Designing a minibinder against a DUF5666 domain-containing protein

The binder covers a patch of strands and neighbouring loops on a DUF5666 domain-containing protein from the FCB group. This surface mixes aliphatic side chains and prolines with charged residues, and the helical, 89-residue minibinder meets it mainly through helix 1, the following loop and helix 4.

Target sequence: MILVSLLFTMCSDRDLRSVRPDRTRDADGIIKLYGNKRQGDWMLKGKVVQVNAAIVVEKLGKGSTVTVTGRETLTPILIHVQFAPTERRAASLQPGDLVTFKGICSGMNGSIRFESCISLGVSKPVERS

Starting binder: MSEEEEREERFARFLRAALAWASKEEKKRRLRELISVLRAYEEGKISLEEAKKQAPLYYQFAKSMEGSPEELGRAMYEAALRVLKEVEA

Structure prediction before any mutation:
């Protein structure tokens, strides 16, 4: 076993489920912070962030990536959520679902981006007449 | 399904999802506001830039879609009308 091989293994997909978040915000709060890109990047980029109450608005590709937004946002910013390959529960997300996730913020490039994400909970919308 | 129908359906799905947690009355209010903006654009009463300013999240989503501004605007308008009908039913 060589030291370089061990380092690559330790730097591979990290299970964020057991990692305490550096920041916790609801999706509206994340979007608000990124109303100023420099402020958003300074607060969140490179951090492990728990994002609560994110509304799934679209699934991308075959399953592990979704676009989400907040409930009350007035800012034209969407959140791109790339789930870790091992997060199999992501495949069952549907548009309209409310998801809480934890991931690494990689900044804003068109959208606010989160990587290596895990699902912490999903609520299905309740139809009201 | 035509390209126009696919655009409309994708916009409708976005609206249903984004509004899924709003009350029925809030859904109606937001959809009526959106329809008013899109109608004004279609009638030439406001510019595309003014429409984007008044409906910023919807036009931000539209950036992910292919089509001319006129094609996207029509699909956006028809989708909003469809979803409002569903909420009012």
């Amino acid at each position: 076993m060589i030291l370089v091989s061990l380092l690559f293994t330790m730097c591979s997909d990290r299970d964020l489920r057991s990692v305490r978040p550096d920041r916790t915000r609801d999706a509206d709060g994340i979007i608000k912070l990124y109303g100023n890109k420099r402020q958003g990047d300074w607060m969140l980029k490179g951090k492990v962030v728990q994002v609560n109450a994110a509304i799934v608005v679209e699934k991308l590709g075959k399953g592990s990536t979704v676009t989400v937004t907040g409930r009350e946002t007035l800012t034209p910013i969407l959140i791109h959520v790339q789930f870790a390959p091992t997060e199999r529960r992501a495949a069952s997300l549907q548009p309209g679902d409310l998801v809480t996730f934890k991931g690494i913020c990689s900044g804003m490039n068109g959208s606010i981006r989160f990587e290596s994400c895990i699902s912490l909970g999903v609520s299905k919308p309740v139809e009201r007449s | 399904m035509s390209e126009e129908e696919e655009r409309e359906e994708r916009f409708a799905r976005f609206l249903r999802a984004a509004l899924a947690w709003a009350s029925k009355e809030e859904k109606k209010r937001r959809l009526r506001e959106l329809i008013s903006v899109l109608r004004a654009y279609e009638e030439g009463k406001i510019s595309l830039e003014e429409a984007k300013k008044q409906a910023p999240l919807y036009y931000q989503f539209a950036k992910s879609m292919e089509g001319s501004p006129e094609e996207l605007g029509r699909a956006m308008y028809e989708a909003a009308l469809r979803v409002l009908k569903e909420v009012e039913a």

Every structure and outcome here reflects a prediction model's reading of the interface, and none is a laboratory measurement. Each candidate makes one substitution in the binder and is compared with the parent, the best design so far. A substitution is carried forward only where stated.

What does W21R do in the loop after the binder's helix 1? It makes binding far less likely, by the model. Tryptophan lies against target I55, L98, S123, K124 and P125 and hydrogen-bonds to the G96 backbone. Arginine keeps L98 and P125 and forms hydrogen bonds with S123 and K124, but brings its positive charge near target R71. Repulsion and the loss of the broad ring probably outweigh the new bonds.

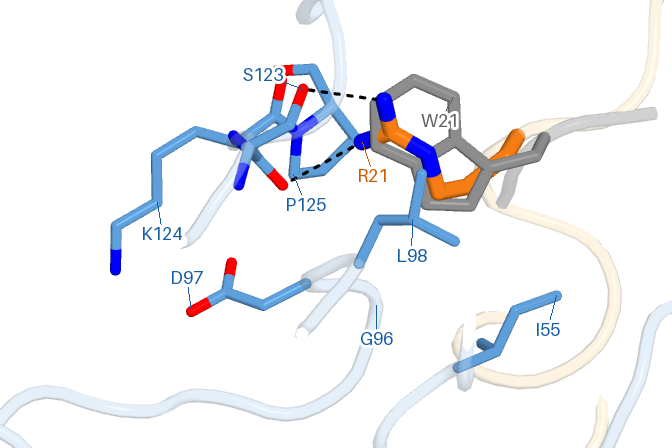
W21R is shown near target I55, G96, L98 and P125, with the old side chain gray, the new one orange and target residues blue. Dashes in these pictures mark polar contacts in a single prediction; the text follows the consensus of the predictions, so the two can differ.

How does A17F fare in helix 1? The model rates this candidate far less likely to bind. Alanine sits against target V57 and P95, whereas with phenylalanine the binder cannot be placed reliably. The helix seems to approach the target closely here, leaving room for a methyl group but not an aromatic ring.

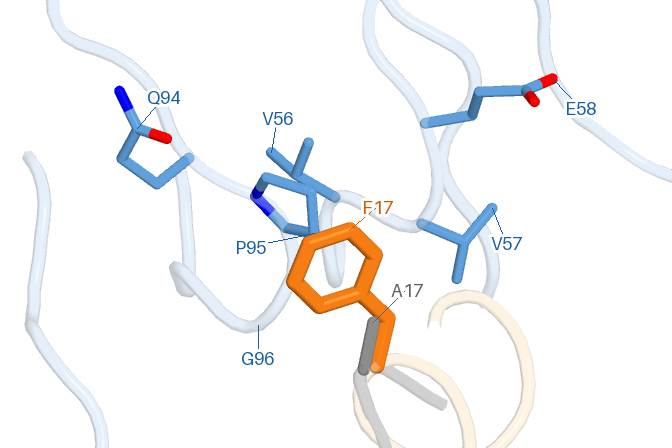
A17F is laid onto the parent's pose beside target V56, V57, P95 and G96.

What follows from K24P, in helix 2? The predicted likelihood of binding is essentially unchanged, and the parent stays. Neither lysine nor proline makes a consistent contact with the target. Proline often disrupts helices, but this position is near the helix's beginning, where it is usually easier to accommodate.

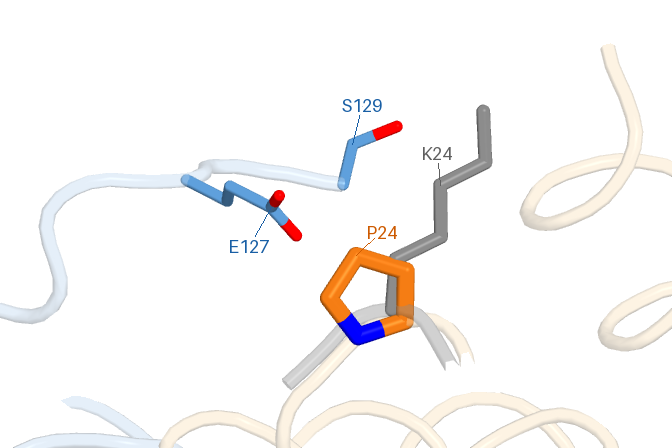
K24P is shown with target E127 and S129.

What about proline in helix 1, as A17P? By the model, binding becomes far less likely. Proline still touches target V57 and P95, but binder F61 loses its contact with target E58. Proline lacks the amide hydrogen that helical hydrogen bonding requires, so it may distort this closely fitted helix and disturb the interface farther away.

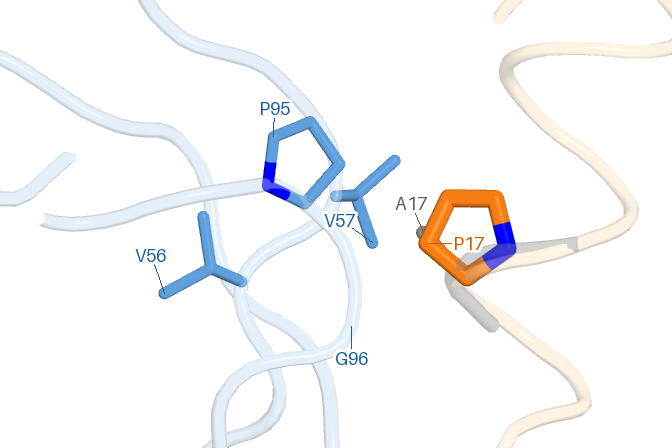
A17P appears beside target V56, V57, P95 and G96.

How does R10Y, earlier in helix 1, compare with the parent? It is less likely to bind, according to the model. Arginine's salt bridge with target E58 gives way to a hydrogen bond from tyrosine, and the binder shifts. Binder R30 gains a hydrogen bond to the target R71 backbone, while binder P56 and L57 lose target P76 and L78, respectively. The charge pair may help set the whole binder's orientation.

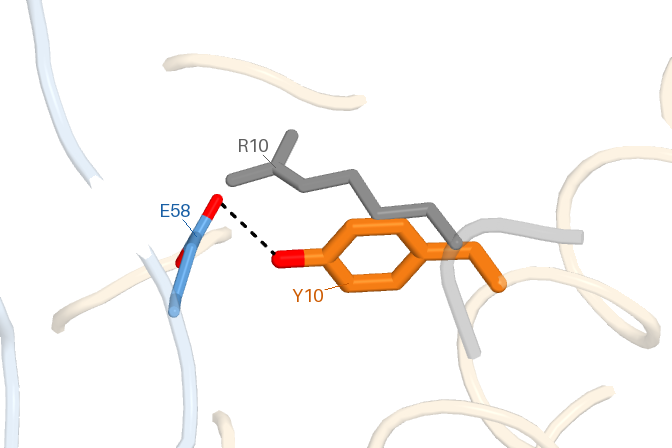
R10Y is shown with target E58.

What happens with A17E? Predicted binding is far less likely. Alanine's fit against target V57 and P95 is replaced by an uncertain placement of the binder. Glutamate is longer and charged, so crowding and the cost of shedding water beside nonpolar residues could both contribute.

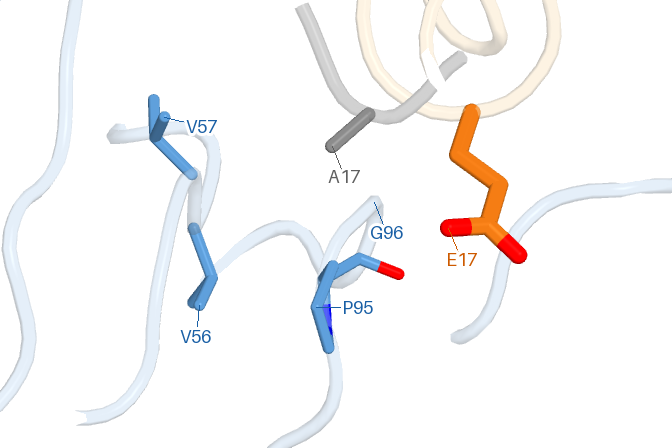
A17E is drawn with target V56, V57, P95 and G96.

In helix 4, what is the effect of F61M? The model finds the candidate less likely to bind. Methionine preserves the contact with target E58, binder P56 gains target T75, and binder Q60 adds a hydrogen bond to the target P76 backbone. These contacts do not explain the decline, though a rigid ring may fill the space better than a flexible chain.

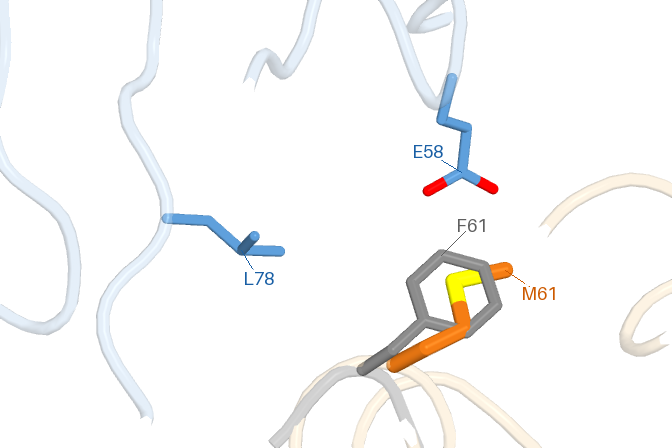
F61M appears with target E58 and L78.

What does A20L do at the end of helix 1? It lowers the modelled likelihood of binding. Leucine retains alanine's contact with target P125 and also reaches G96, while binder R30 gains a hydrogen bond to the target R71 backbone. The added contacts leave the result unexplained, although the extra bulk may sit awkwardly here.

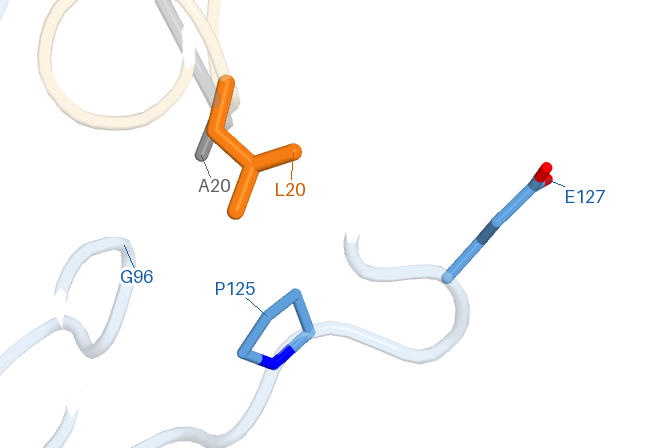
A20L is shown near target G96, P125 and E127.

And leucine a turn earlier, as A17L? This candidate is far less likely to bind in the model's view. Where alanine meets target V57 and P95, leucine yields no dependable arrangement of the complex. Since leucine is nonpolar like those neighbours, size is the likely obstacle.

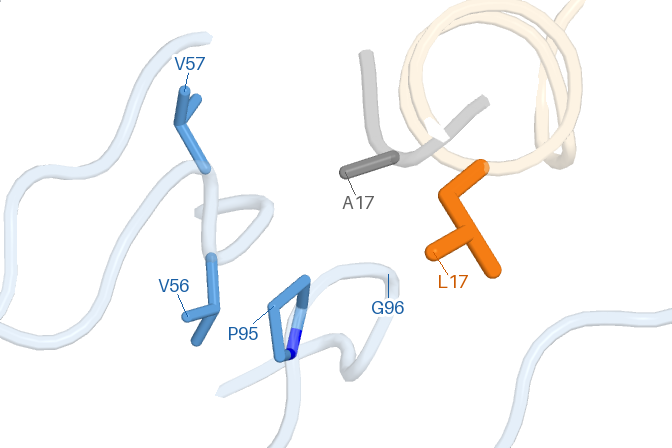
A17L is drawn beside target V56, V57, P95 and G96.

How does the binder respond to W21L? Its predicted chance of binding falls sharply. Tryptophan spans target I55, L98 and S123 through P125, but the leucine variant has no well-defined position on the target. Leucine is smaller, and its side chain cannot donate a hydrogen bond to target G96. Together with W21R, this suggests that the site favors a broad ring and a donor combined.

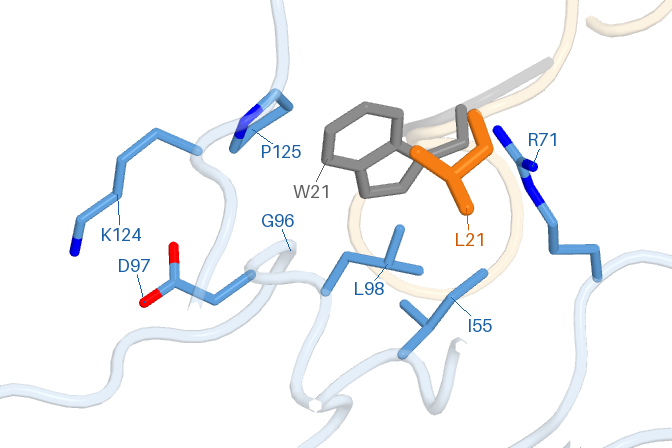
W21L is overlaid on the parent's pose among target I55, G96, L98, K124 and P125.

What comes of A17D? The model makes binding far less likely. It no longer settles on a placement, so nothing reliable replaces alanine's contacts with target V57 and P95. Aspartate is shorter than glutamate but still larger than alanine, and its charge and low helix propensity probably add to the cost.

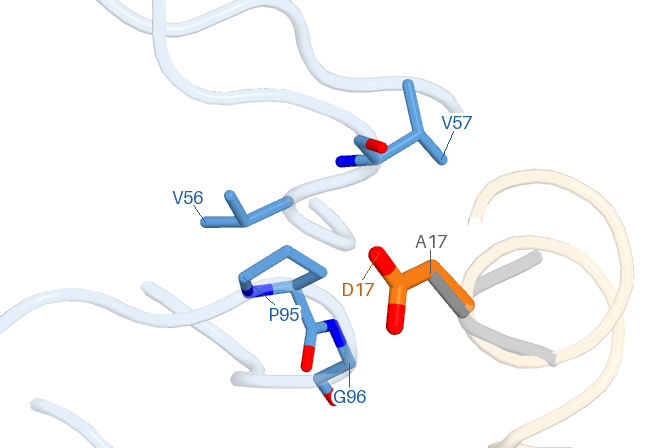
A17D is laid onto the parent's pose near target V56, V57, P95 and G96.

What does A18F do, one position along helix 1? It makes binding more likely, by the model, and this candidate becomes the parent. Alanine only grazes target I55 and V57, whereas phenylalanine rests against target T69. Successive helical residues point about 100 degrees apart, so binder position 18 plausibly faces open space that position 17 lacks.

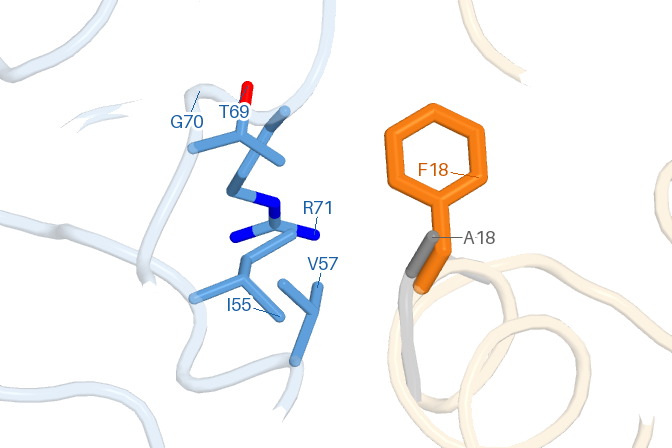
A18F is shown with target I55, V57, T69, G70 and R71.

With F18 in the binder, how does A17L fare? Once again the candidate is predicted to be far less likely to bind. The parent's alanine still meets target V57 and P95, and leucine again leaves the binder's placement unresolved. The neighbouring ring apparently creates no extra room.

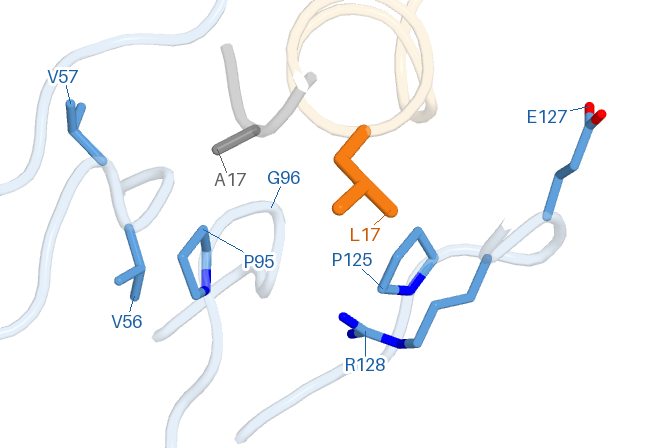
A17L appears with target V57, P95, G96 and P125.

What is the effect of Q60E in helix 4? The modelled likelihood of binding rises, and E60 joins F18 in the parent. Both side chains lie against target P76 and L78, and glutamate gives up glutamine's hydrogen bond to the target G110 backbone. The contacts therefore do not account for the gain. One possibility is longer-range attraction to a target with more basic than acidic residues.

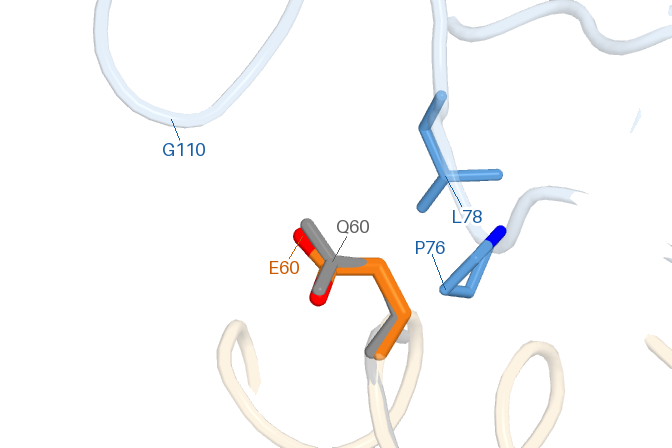
Q60E is drawn with target P76, L78 and G110.

How does L57T, in the same helix, turn out? By the model, it is less likely to bind than the parent. Leucine touches target T73 and L78, and threonine exchanges that packing for a hydrogen bond to the T73 backbone. The short polar side chain probably covers too little surface, and its β-branching is less suited to a helix.

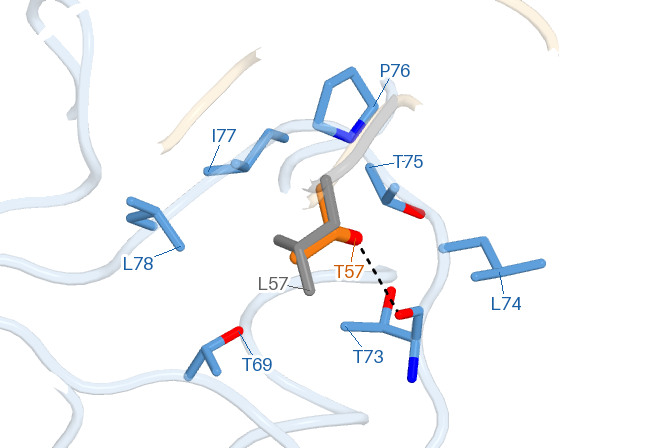
L57T is shown near target T73, T75, P76 and L78.

What happens with F18A, now that the binder carries E60? Binding becomes less likely in the model, so F18 stays. In this parent the ring contacts target T69, R71 and T73, while alanine merely brushes I55 and V57. Binder W21 regains target I55, apparently without making up the difference. The reversal supports a contribution from phenylalanine with either residue at binder position 60.

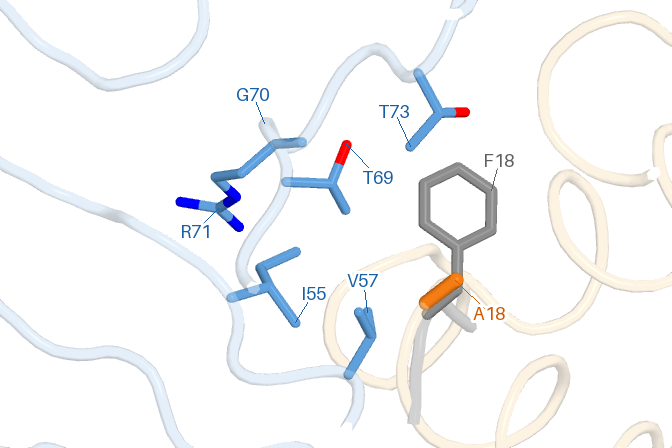
F18A appears among target I55, V57, T69, R71 and T73.

What does K27E do in helix 2? The model judges it far less likely to bind and cannot position it with any certainty. Lysine has no persistent target contact, so direct contacts offer no explanation. The charge reversal may upset the binder's own helix, where it directly follows E25 and E26, but that is conjecture.

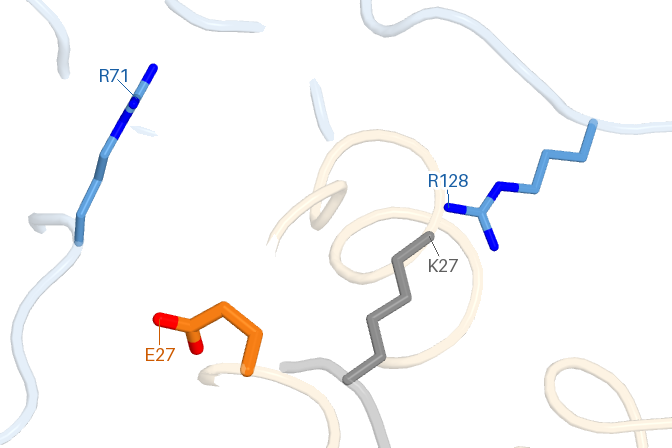
K27E is overlaid on the parent's pose with target R71 and R128.

How does R30S, also in helix 2, compare? Its predicted likelihood of binding is much lower. In this parent, arginine hydrogen-bonds to the target R71 backbone, whereas serine makes no lasting contact. Binder A17 also loses target V57, and binder L57 loses target T73. Arginine's long reach seems to tether the target loop and steady the surrounding interface.

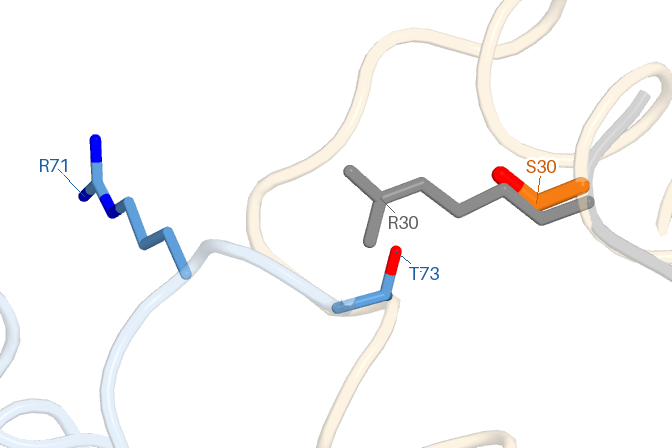
R30S is shown with target R71 and T73.

The best design overall carries A18F and Q60E. By the model, it is far more likely to bind than the starting binder, and its interface is predicted with confidence.

Final binder: MSEEEEREERFARFLRAFLAWASKEEKKRRLRELISVLRAYEEGKISLEEAKKQAPLYYEFAKSMEGSPEELGRAMYEAALRVLKEVEA

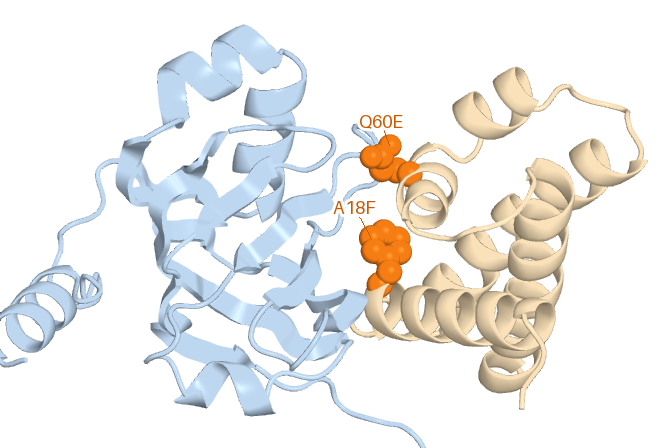
The whole final complex has the target in pale blue and the binder in pale orange, with the substituted side chains F18 and E60 as orange spheres.

For this target, the predictions favor a binder whose helix 1 matches side-chain size to the available space. Binder F14 covers target V57, a small A17 fits against target V57 and P95, and an aromatic F18 reaches target T69, R71 and T73. Alanine is preferred to leucine at binder position 20, and W21 supplies both a broad ring for target L98 and S123 through P125 and a hydrogen bond to target G96. Binder R10 pairs with target E58, while binder R30 reaches the target R71 backbone. On helix 4, P56, a nonpolar L57, an acidic E60 and an aromatic F61 cover the surface around target P76 and L78, although binder P56, like F14, is never varied.

The predictions argue most strongly against bulk, negative charge or proline at binder position 17, arginine or leucine at 21, glutamate at 27 and serine at 30. They also disfavor trading the R10 salt bridge or the L57 packing for a hydrogen bond, and replacing the F61 ring with methionine.